# A minibinder against bacterial ribosomal protein uL10

The starting design is a 63-residue minibinder that lays two helices against a largely helical surface of bacterial large ribosomal subunit protein uL10. All structures and outcomes here are computed predictions, untested by experiment.

Target sequence: MPTPEKARQIEEISDILRTASVAILTDYRGLNVAELTAFRRRLQEHQANLRVVKNTLTRIAAERTGNQVITPLLEGPTALVYTTADPVTAAKLAVEFARQSRILTIKGALLGGQLLAVADVEALATLPPREELLAKVVGGLQAPLYGLVSVLSGPIRGLLYVLQARVRQLEGEGAAEAA

Starting design: DEDDEFSDEDKEEYLKEAKSLLRIAKILANYYKKKAESEDDKKVIEILEEYMDLFREFIDELD

This is the structural model for those sequences.
Amino acid sequence: MPTPEKARQIEEISDILRTASVAILTDYRGLNVAELTAFRRRLQEHQANLRVVKNTLTRIAAERTGNQVITPLLEGPTALVYTTADPVTAAKLAVEFARQSRILTIKGALLGGQLLAVADVEALATLPPREELLAKVVGGLQAPLYGLVSVLSGPIRGLLYVLQARVRQLEGEGAAEAA
Amino acid sequence: DEDDEFSDEDKEEYLKEAKSLLRIAKILANYYKKKAESEDDKKVIEILEEYMDLFREFIDELD
């Protein structure tokens, strides 16, 4: 039976894994206290949080919540970047900080019971946040495509510009017929 | 055709990125389907499904 303190920590981590829209696993080795504090504050400004966790307790929490898929990522020091709000925002902040610090590394993430590799977290970070997606619905179907082009990497964005030009040509012809 | 404008290495990078975006859009859509009861969640799901269609077309064009 774990001590009362360990049992409390396991339950707290279990609550995070159960309720978070995304929990991003990071290695924070090499960050100083000032950097980690600044990162935590930035996350908190965006309804996200940072929590350093013990891997042994986190493995137990993952087992209790049916999230054992993250167990291979629990090697070396682990901090969770997590939110109950928009998972895209949390991913953007974690990826941005990893790039800026060049010290923080992303190990992967848990989203909706699915294991995300590093490339998946980076892709998640490129999508529009929920609020931006909803704003584009008010503007119609074409607005989501234009919004997507603005957030994509340069090479894919170039190809999408070509496809969007063809879509606009076809929509012009279709709109005339529908009128 | 546009195949001659991209190197094989560029196509590989584009495919990897597009496949990751497709996978993430699926995961997000499923998350909102499981979580969701609001009308806004349904709208987000529809947009994510449109992005999935776009990413599939992009992959098919390159592959």
């Amino acid at each position: 039976m774990p001590t009362p303190e360990k049992a409390r920590q396991i339950e707290e981590i279990s609550d995070i894994l159960r309720t978070a829209s995304v929990a991003i696993l990071t290695d924070y080795r090499g960050l100083n206290v000032a950097e980690l504090t600044a990162f935590r504050r930035r996350l908190q400004e965006h309804q996200a949080n940072l929590r350093v966790v013990k891997n042994t307790l986190t493995r137990i929490a993952a087992e209790r919540t049916g999230n054992q898929v993250i167990t291979p990522l629990l090697e070396g020091p682990t901090a969770l970047v997590y939110t109950t709000a928009d998972p895209v925002t949390a991913a953007k902040l974690a990826v941005e900080f990893a790039r800026q610090s060049r010290i923080l590394t992303i190990k992967g993430a848990l989203l909706g019971g699915q294991l995300l590799a590093v490339a998946d977290v980076e892709a998640l970070a490129t999508l529009p946040p929920r609020e931006e997606l909803l704003a584009k619905v008010v503007g119609g179907l074409q607005a989501p495509l234009y919004g997507l082009v603005s957030v994509l990497s340069g090479p894919i964005r170039g190809l999408l510009y070509v496809l969007q030009a063809r879509v606009r040509q076809l929509e012009g012809e279709g709109a005339a017929e529908a009128a | 055709d546009e195949d001659d404008e991209f190197s094989d290495e560029d196509k590989e990078e584009y495919l990897k990125e597009a496949k990751s975006l497709l996978r993430i859009a699926k995961i997000l859509a499923n998350y909102y389907k499981k979580k969701a009861e609001s009308e806004d969640d349904k709208k987000v799901i529809e947009i994510l499904e449109e992005y999935m269609d776009l990413f599939r077309e992009f992959i098919d064009e390159l592959d």

On the binder's first helix, Tyr14 and Glu17 lie against the target's Pro155 to Leu159 stretch, while Leu21, Ile24, Ile27 and Tyr31 cover a patch that includes target Leu111, Leu116, Ala123 and Leu124. The second helix meets target Leu133, Leu134, Val137, Pro144 and Leu148. Salt bridges join binder Arg23 to target Asp120 and binder Asp41 to target Arg130. Each step makes substitutions in the running best, initially this design.

Step 1. The Glu17Gln variant should bind the target about as well as the running best. On the first helix, Glu17 rests against target Ile156, whereas the glutamine only grazes target Leu152 and Ser153. Elsewhere, binder Tyr32 gains contact with target Arg130. The negative charge seems dispensable, but the substitution is not carried forward.

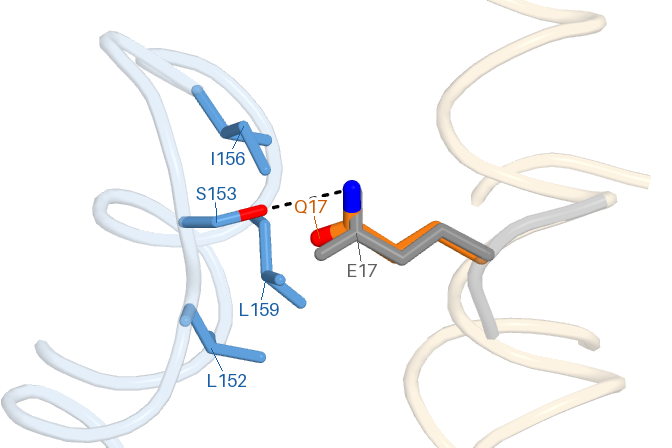
Glu17Gln, with the old side chain in gray, the new one in orange, and target Leu152, Ser153, Ile156 and Leu159 in blue. Throughout, dashed lines are the polar contacts of just the one model drawn; the discussion ignores those that don't recur across predictions.

Step 2. Owing to Leu28Phe, the complex is predicted to weaken. Leu28, on the first helix, lightly contacts a nonpolar group of target residues including Val88, Leu111 and Leu124. The variant cannot be placed reliably on the target, which may mean that the space is too tight for a rigid ring. Leucine stays.

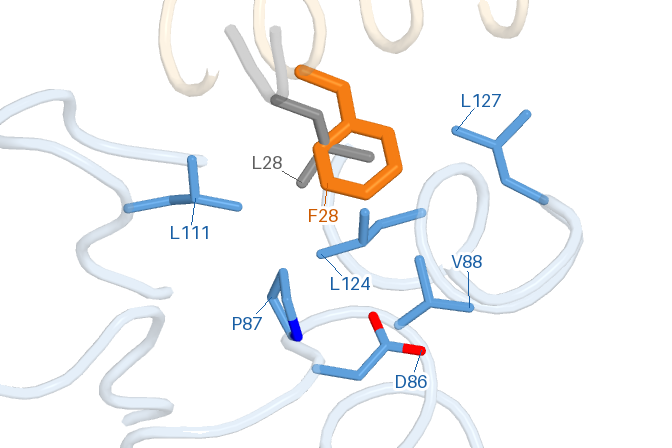
Leu28Phe among target Pro87, Val88, Leu111, Leu124 and Leu127.

Step 3. For Ile24Pro, the predicted call is reduced binding. Ile24 sits against target Leu116, Asp120 and Leu124, and with proline the binder's position becomes uncertain. Proline lacks the backbone hydrogen that a helix uses for bonding, so it plausibly distorts the first helix in the middle of its binding face. The substitution is dropped.

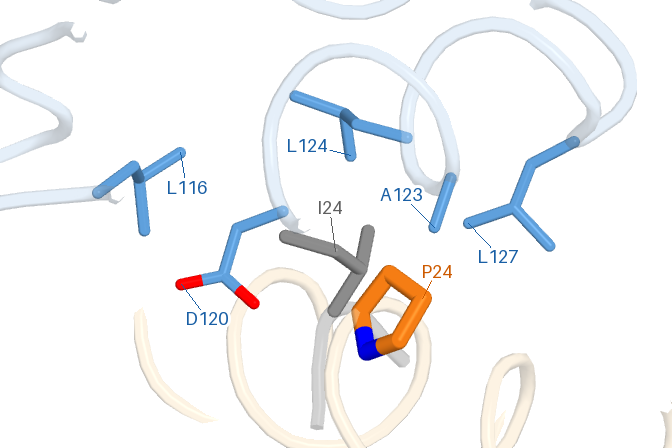
Ile24Pro beside target Leu116, Asp120 and Leu124.

Step 4. Glu17Leu with Arg23Lys is predicted to be binding-neutral. Leu17 gives up the contact with target Ile156 and just brushes target Ala123. Lys23 keeps the salt bridge to target Asp120 but lacks arginine's hydrogen bond to the backbone of target Leu115. Among other shifts, binder Tyr51 loses its hydrogen bond to target Pro144, while binder Leu21 and Tyr51 reach target Leu127. Gains and losses may cancel, and neither substitution is kept.

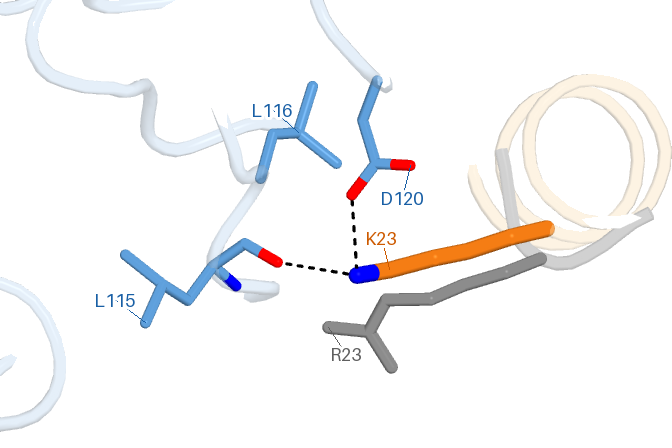
Arg23Lys with target Leu115, Leu116 and Asp120.

Step 5. Per the model, Ala18Asp with Ser38Ala probably impairs recognition of the target. Ala18, on the first helix, has no lasting target contact, and Ser38, in the binder's connecting loop, only skims target Arg130. The variant has no dependable placement, so contacts do not explain the loss. A charge near nonpolar surface could be costly, as could a change to the loop. Both substitutions are discarded.

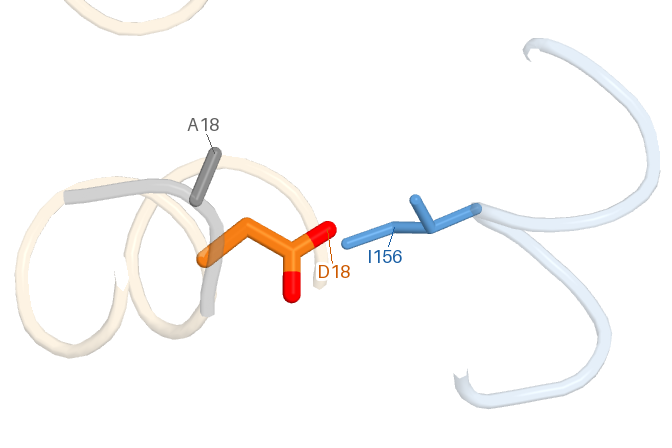
Ala18Asp near target Ile156, with the variant overlaid on the earlier design's pose.

Step 6. With Glu17Lys and Ser20Phe included, the binder is expected to underperform the running best. The first reverses a charge beside target Ile156. The second puts a large ring on the first helix where serine lightly meets target Ala119, Asp120 and Ala123. No clear bound arrangement emerges, and either charge or crowding could be responsible. The running best is unchanged.

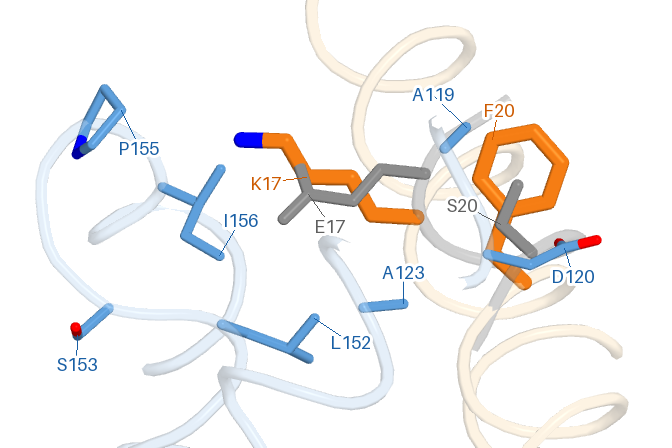
Ser20Phe and Glu17Lys with target Ala119, Asp120, Ala123 and Ile156.

Step 7. The variant with Ser20Trp and Ile24Tyr is predicted to bind less tightly than the running best. The original side chains lie a helical turn apart, both facing the target helix around Asp120. With two aromatics there, the model finds no convincing fit, perhaps because their bulk holds the helices apart. Neither is retained.

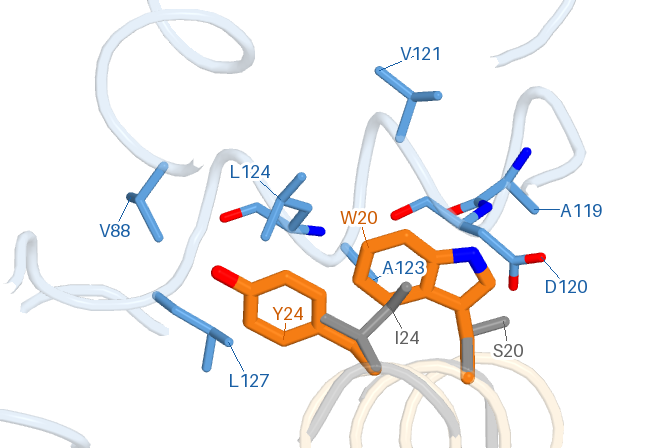
Ile24Tyr and Ser20Trp, overlaid on the earlier pose, by target Ala119, Asp120, Ala123 and Leu124.

Step 8. Owing to Leu21Ala and Ile47Tyr, the modelled complex weakens. Leu21 leans on target Ala123, and Ile47, on the second helix, on target Leu133 and Val137. The variant's contacts cannot be assigned with confidence. Alanine may leave a gap and tyrosine may overfill its site, but their effects are not separated. Both are dropped.

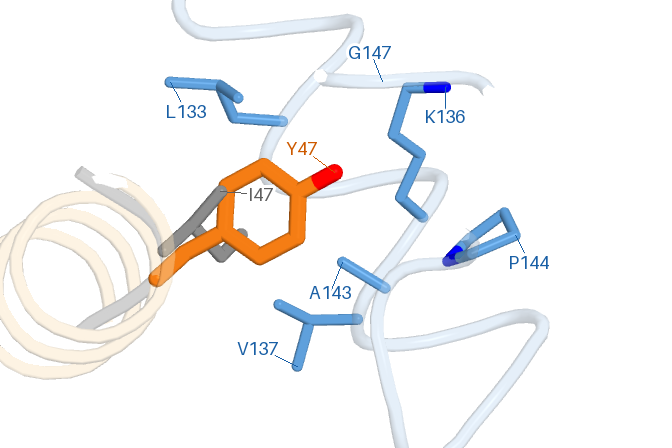
Ile47Tyr near target Leu133, Lys136, Val137 and Pro144.

Step 9. For Glu50Ile, the prediction is essentially no change in binding. Glu50, on the second helix, grazes target Leu141 and Pro144, while isoleucine finds no steady partner. Binder Tyr51 picks up target Leu127. A more hydrophobic side chain presumably offers little unless it is buried against something, and Glu50 remains.

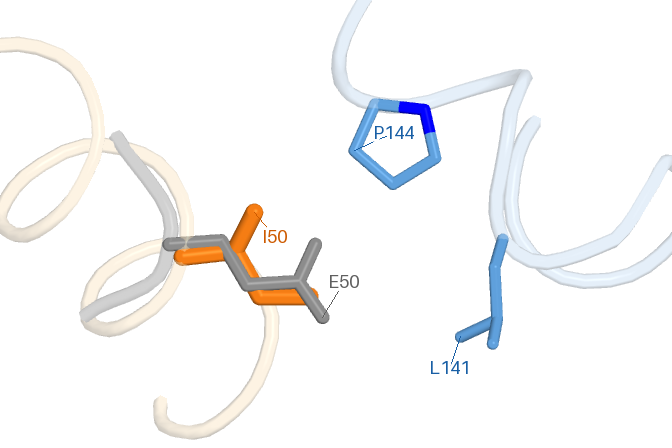
Glu50Ile with target Leu141 and Pro144.

Step 10. Leu48Ile is a predicted loss for binding. Leu48, on the second helix, makes only marginal contact with target Leu133, yet its isomer leaves the binding arrangement unresolved. That contact hardly explains the result. Branching next to the backbone may suit the helix, or the binder's own core, less well. Leucine is kept.

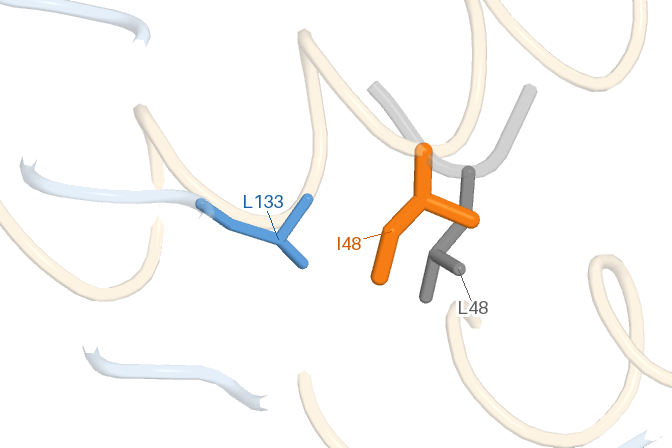
Leu48Ile next to target Leu133.

Step 11. Per the model, Ser20Ile with Ile24Val probably enhances recognition of the target. Ile20 settles against target Ala119, which serine only brushes. Val24 lets go of target Leu116 but holds target Asp120 and Leu124, and binder Leu48 closes onto target Leu133. More nonpolar surface at one position and less bulk a turn later may seat the helix better, though neither substitution can be credited alone. The pair becomes the running best.

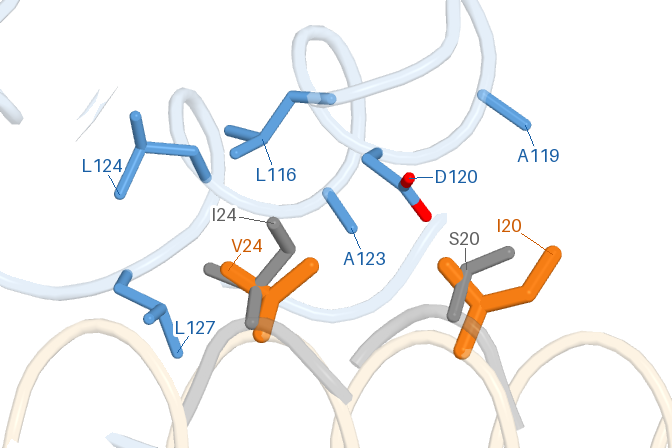
Ile24Val and Ser20Ile facing target Leu116, Ala119, Asp120 and Leu124.

Step 12. With Asp41Tyr included, the binder is expected to fall short of the running best. On the second helix, the salt bridge to target Arg130 gives way to a ring lying against that arginine. Binder Tyr32 gains a hydrogen bond to target Asp86, among other new contacts, while binder Phe58 loses target Val162. The additions apparently do not make up for the charge pair, so Asp41 stays.

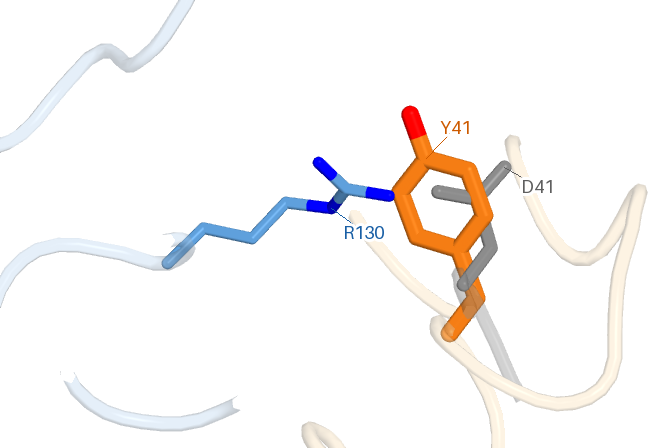
Asp41Tyr beside target Arg130.

Step 13. The Ile47Ala variant is predicted to bind the target more tightly than the running best. Alanine keeps the contact with target Leu133 and gives up target Val137. Binder Val24 gains target Ala123, while binder Glu17 and Phe58 lose target Ile156 and Leu159, respectively. These contacts do not readily explain the gain, but a small side chain may let the second helix settle more comfortably. Ile47Ala is carried forward.

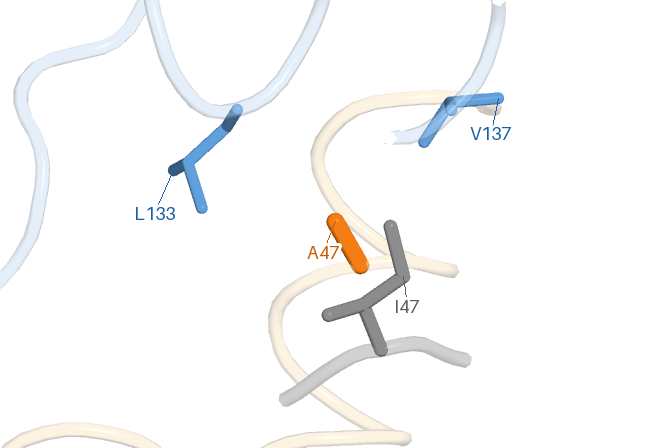
Ile47Ala with target Leu133 and Val137.

Step 14. Owing to Val24Phe and Tyr32Asp, the complex is predicted to weaken greatly. Val24 fits against target Asp120, Ala123 and Leu124, and Tyr32, further along the first helix, skims target Asp86, Pro87 and Arg130. The variant has no trustworthy placement. A ring at position 24 may crowd the interface, as suspected in step 7, and the new aspartate could repel target Asp86. Neither is adopted.

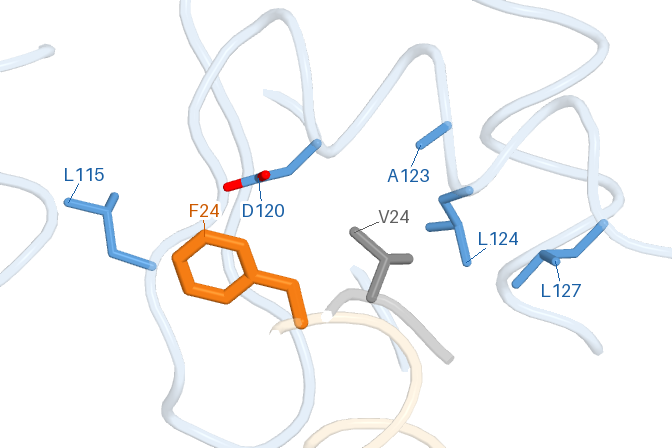
Val24Phe, overlaid on the earlier pose, by target Asp120, Ala123 and Leu124.

Step 15. For Tyr32Phe with Glu46Lys, the predicted call is sharply reduced binding. Position 32 loses its hydroxyl and its light contacts around target Asp86 and Arg130. Position 46, on the second helix, reverses charge and no longer grazes target Val137. Binder Tyr14 actually gains contacts with target Pro155 and Ile156, so contacts leave the size of the loss unexplained. The hydroxyl, the charge or both may matter, and the pair is dropped.

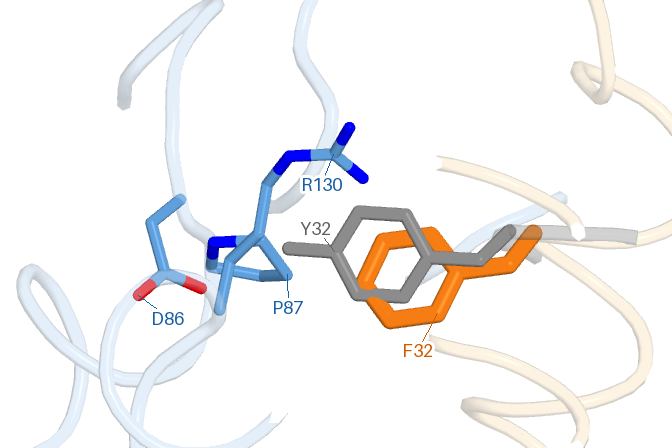
Tyr32Phe near target Asp86, Pro87 and Arg130.

Step 16. Ala18Glu with Tyr51Lys is a large predicted loss for binding. Ala18 still has no steady partner, but Tyr51, midway along the second helix, nestles against target Pro128, Leu133 and Val151. The model cannot settle on a position for the variant. Putting lysine's charge in that nonpolar site is a likely cost, although the glutamate may contribute too. The running best stands.

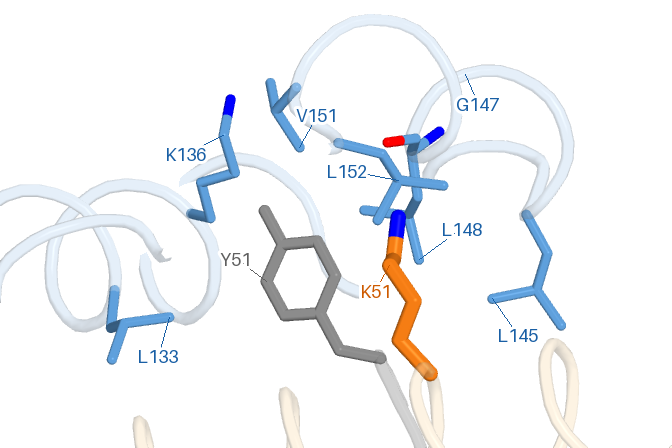
Tyr51Lys, overlaid on the earlier pose, among target Leu133, Leu145, Leu148 and Val151.

Step 17. Per the model, Glu2Pro with Phe58Ala probably enhances recognition of the target. Position 2, in the binder's opening loop, has no stable target contact either way. Late in the second helix, Phe58 only brushes target Leu160, whereas Ala58 sits against target Val162. Binder Glu17, Ala18 and Lys43 also gain target Ile156, Leu159 and Leu134, respectively. Removing an underused ring may allow a closer approach, though proline's share is unknown. Both are carried forward.

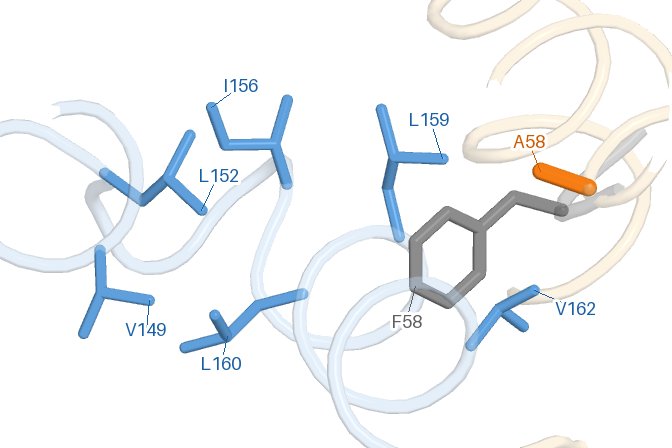
Phe58Ala with target Ile156, Leu159, Leu160 and Val162.

Step 18. With Ser38Gln and Asp41Trp included, the binder is expected to fall far below the running best. Gln38 loses serine's faint contact with target Arg130, and Trp41 lies against that arginine without a salt bridge. Binder Asp40 and Lys43 lose target Leu134, and binder Glu17 loses target Ile156. As in step 12, an aromatic seems a poor replacement for the charge pair, though the loop substitution may add to the damage. Neither is kept.

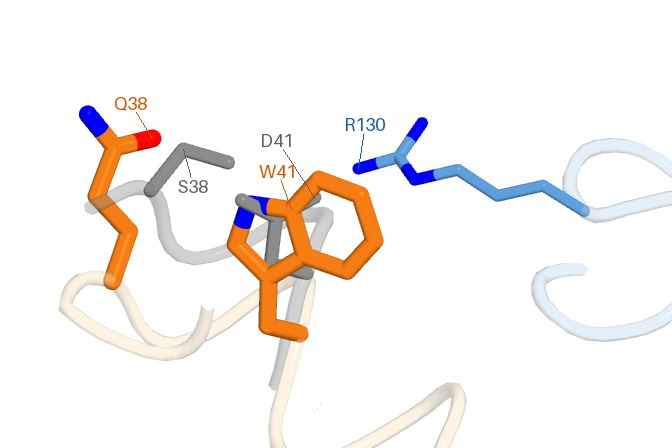
Asp41Trp and Ser38Gln beside target Arg130.

The best design overall comes from step 17 and carries Glu2Pro, Ser20Ile, Ile24Val, Ile47Ala and Phe58Ala. It is predicted to bind far better than the starting design, and its interface is modelled with confidence.

Final design: DPDDEFSDEDKEEYLKEAKILLRVAKILANYYKKKAESEDDKKVIEALEEYMDLFREAIDELD

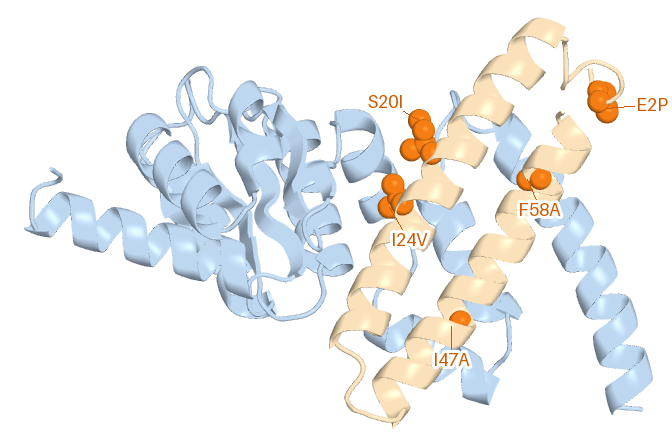
The whole final complex, with the target in pale blue, the binder in pale orange and the side chains that differ from the start as orange spheres.

Against this target, the predictions favor a largely nonpolar face whose side chains are modest in size at the close approaches. On the binder's first helix, that means aliphatic Ile20 and Val24, together with Leu21, against the target helix from Ala119 to Leu124. Binder Ile27 and Tyr31 cover target Leu116 and Leu111, and binder Tyr14 and a small Ala18 meet target Pro155 to Leu159.

On the second helix, they favor alanine at 47 and leucine at 48 against target Leu133, Tyr51 in the nonpolar site around target Pro128 and Pro144, and alanine at 58, tried only alongside Pro2. Complementary charges flank this face: an acid at binder position 41 for target Arg130, and a base at 23 for target Asp120. In the final model, binder Glu50 and Glu57 also pair with target Lys136 and Arg166.

The predictions disfavor proline at binder position 24, phenylalanine at 28, isoleucine at 48 and aromatics at 41. On the less direct evidence of paired substitutions, they also argue against aromatics at 20, 24 and 47, acids at 18, lysine at 46 or 51, and replacing Tyr32.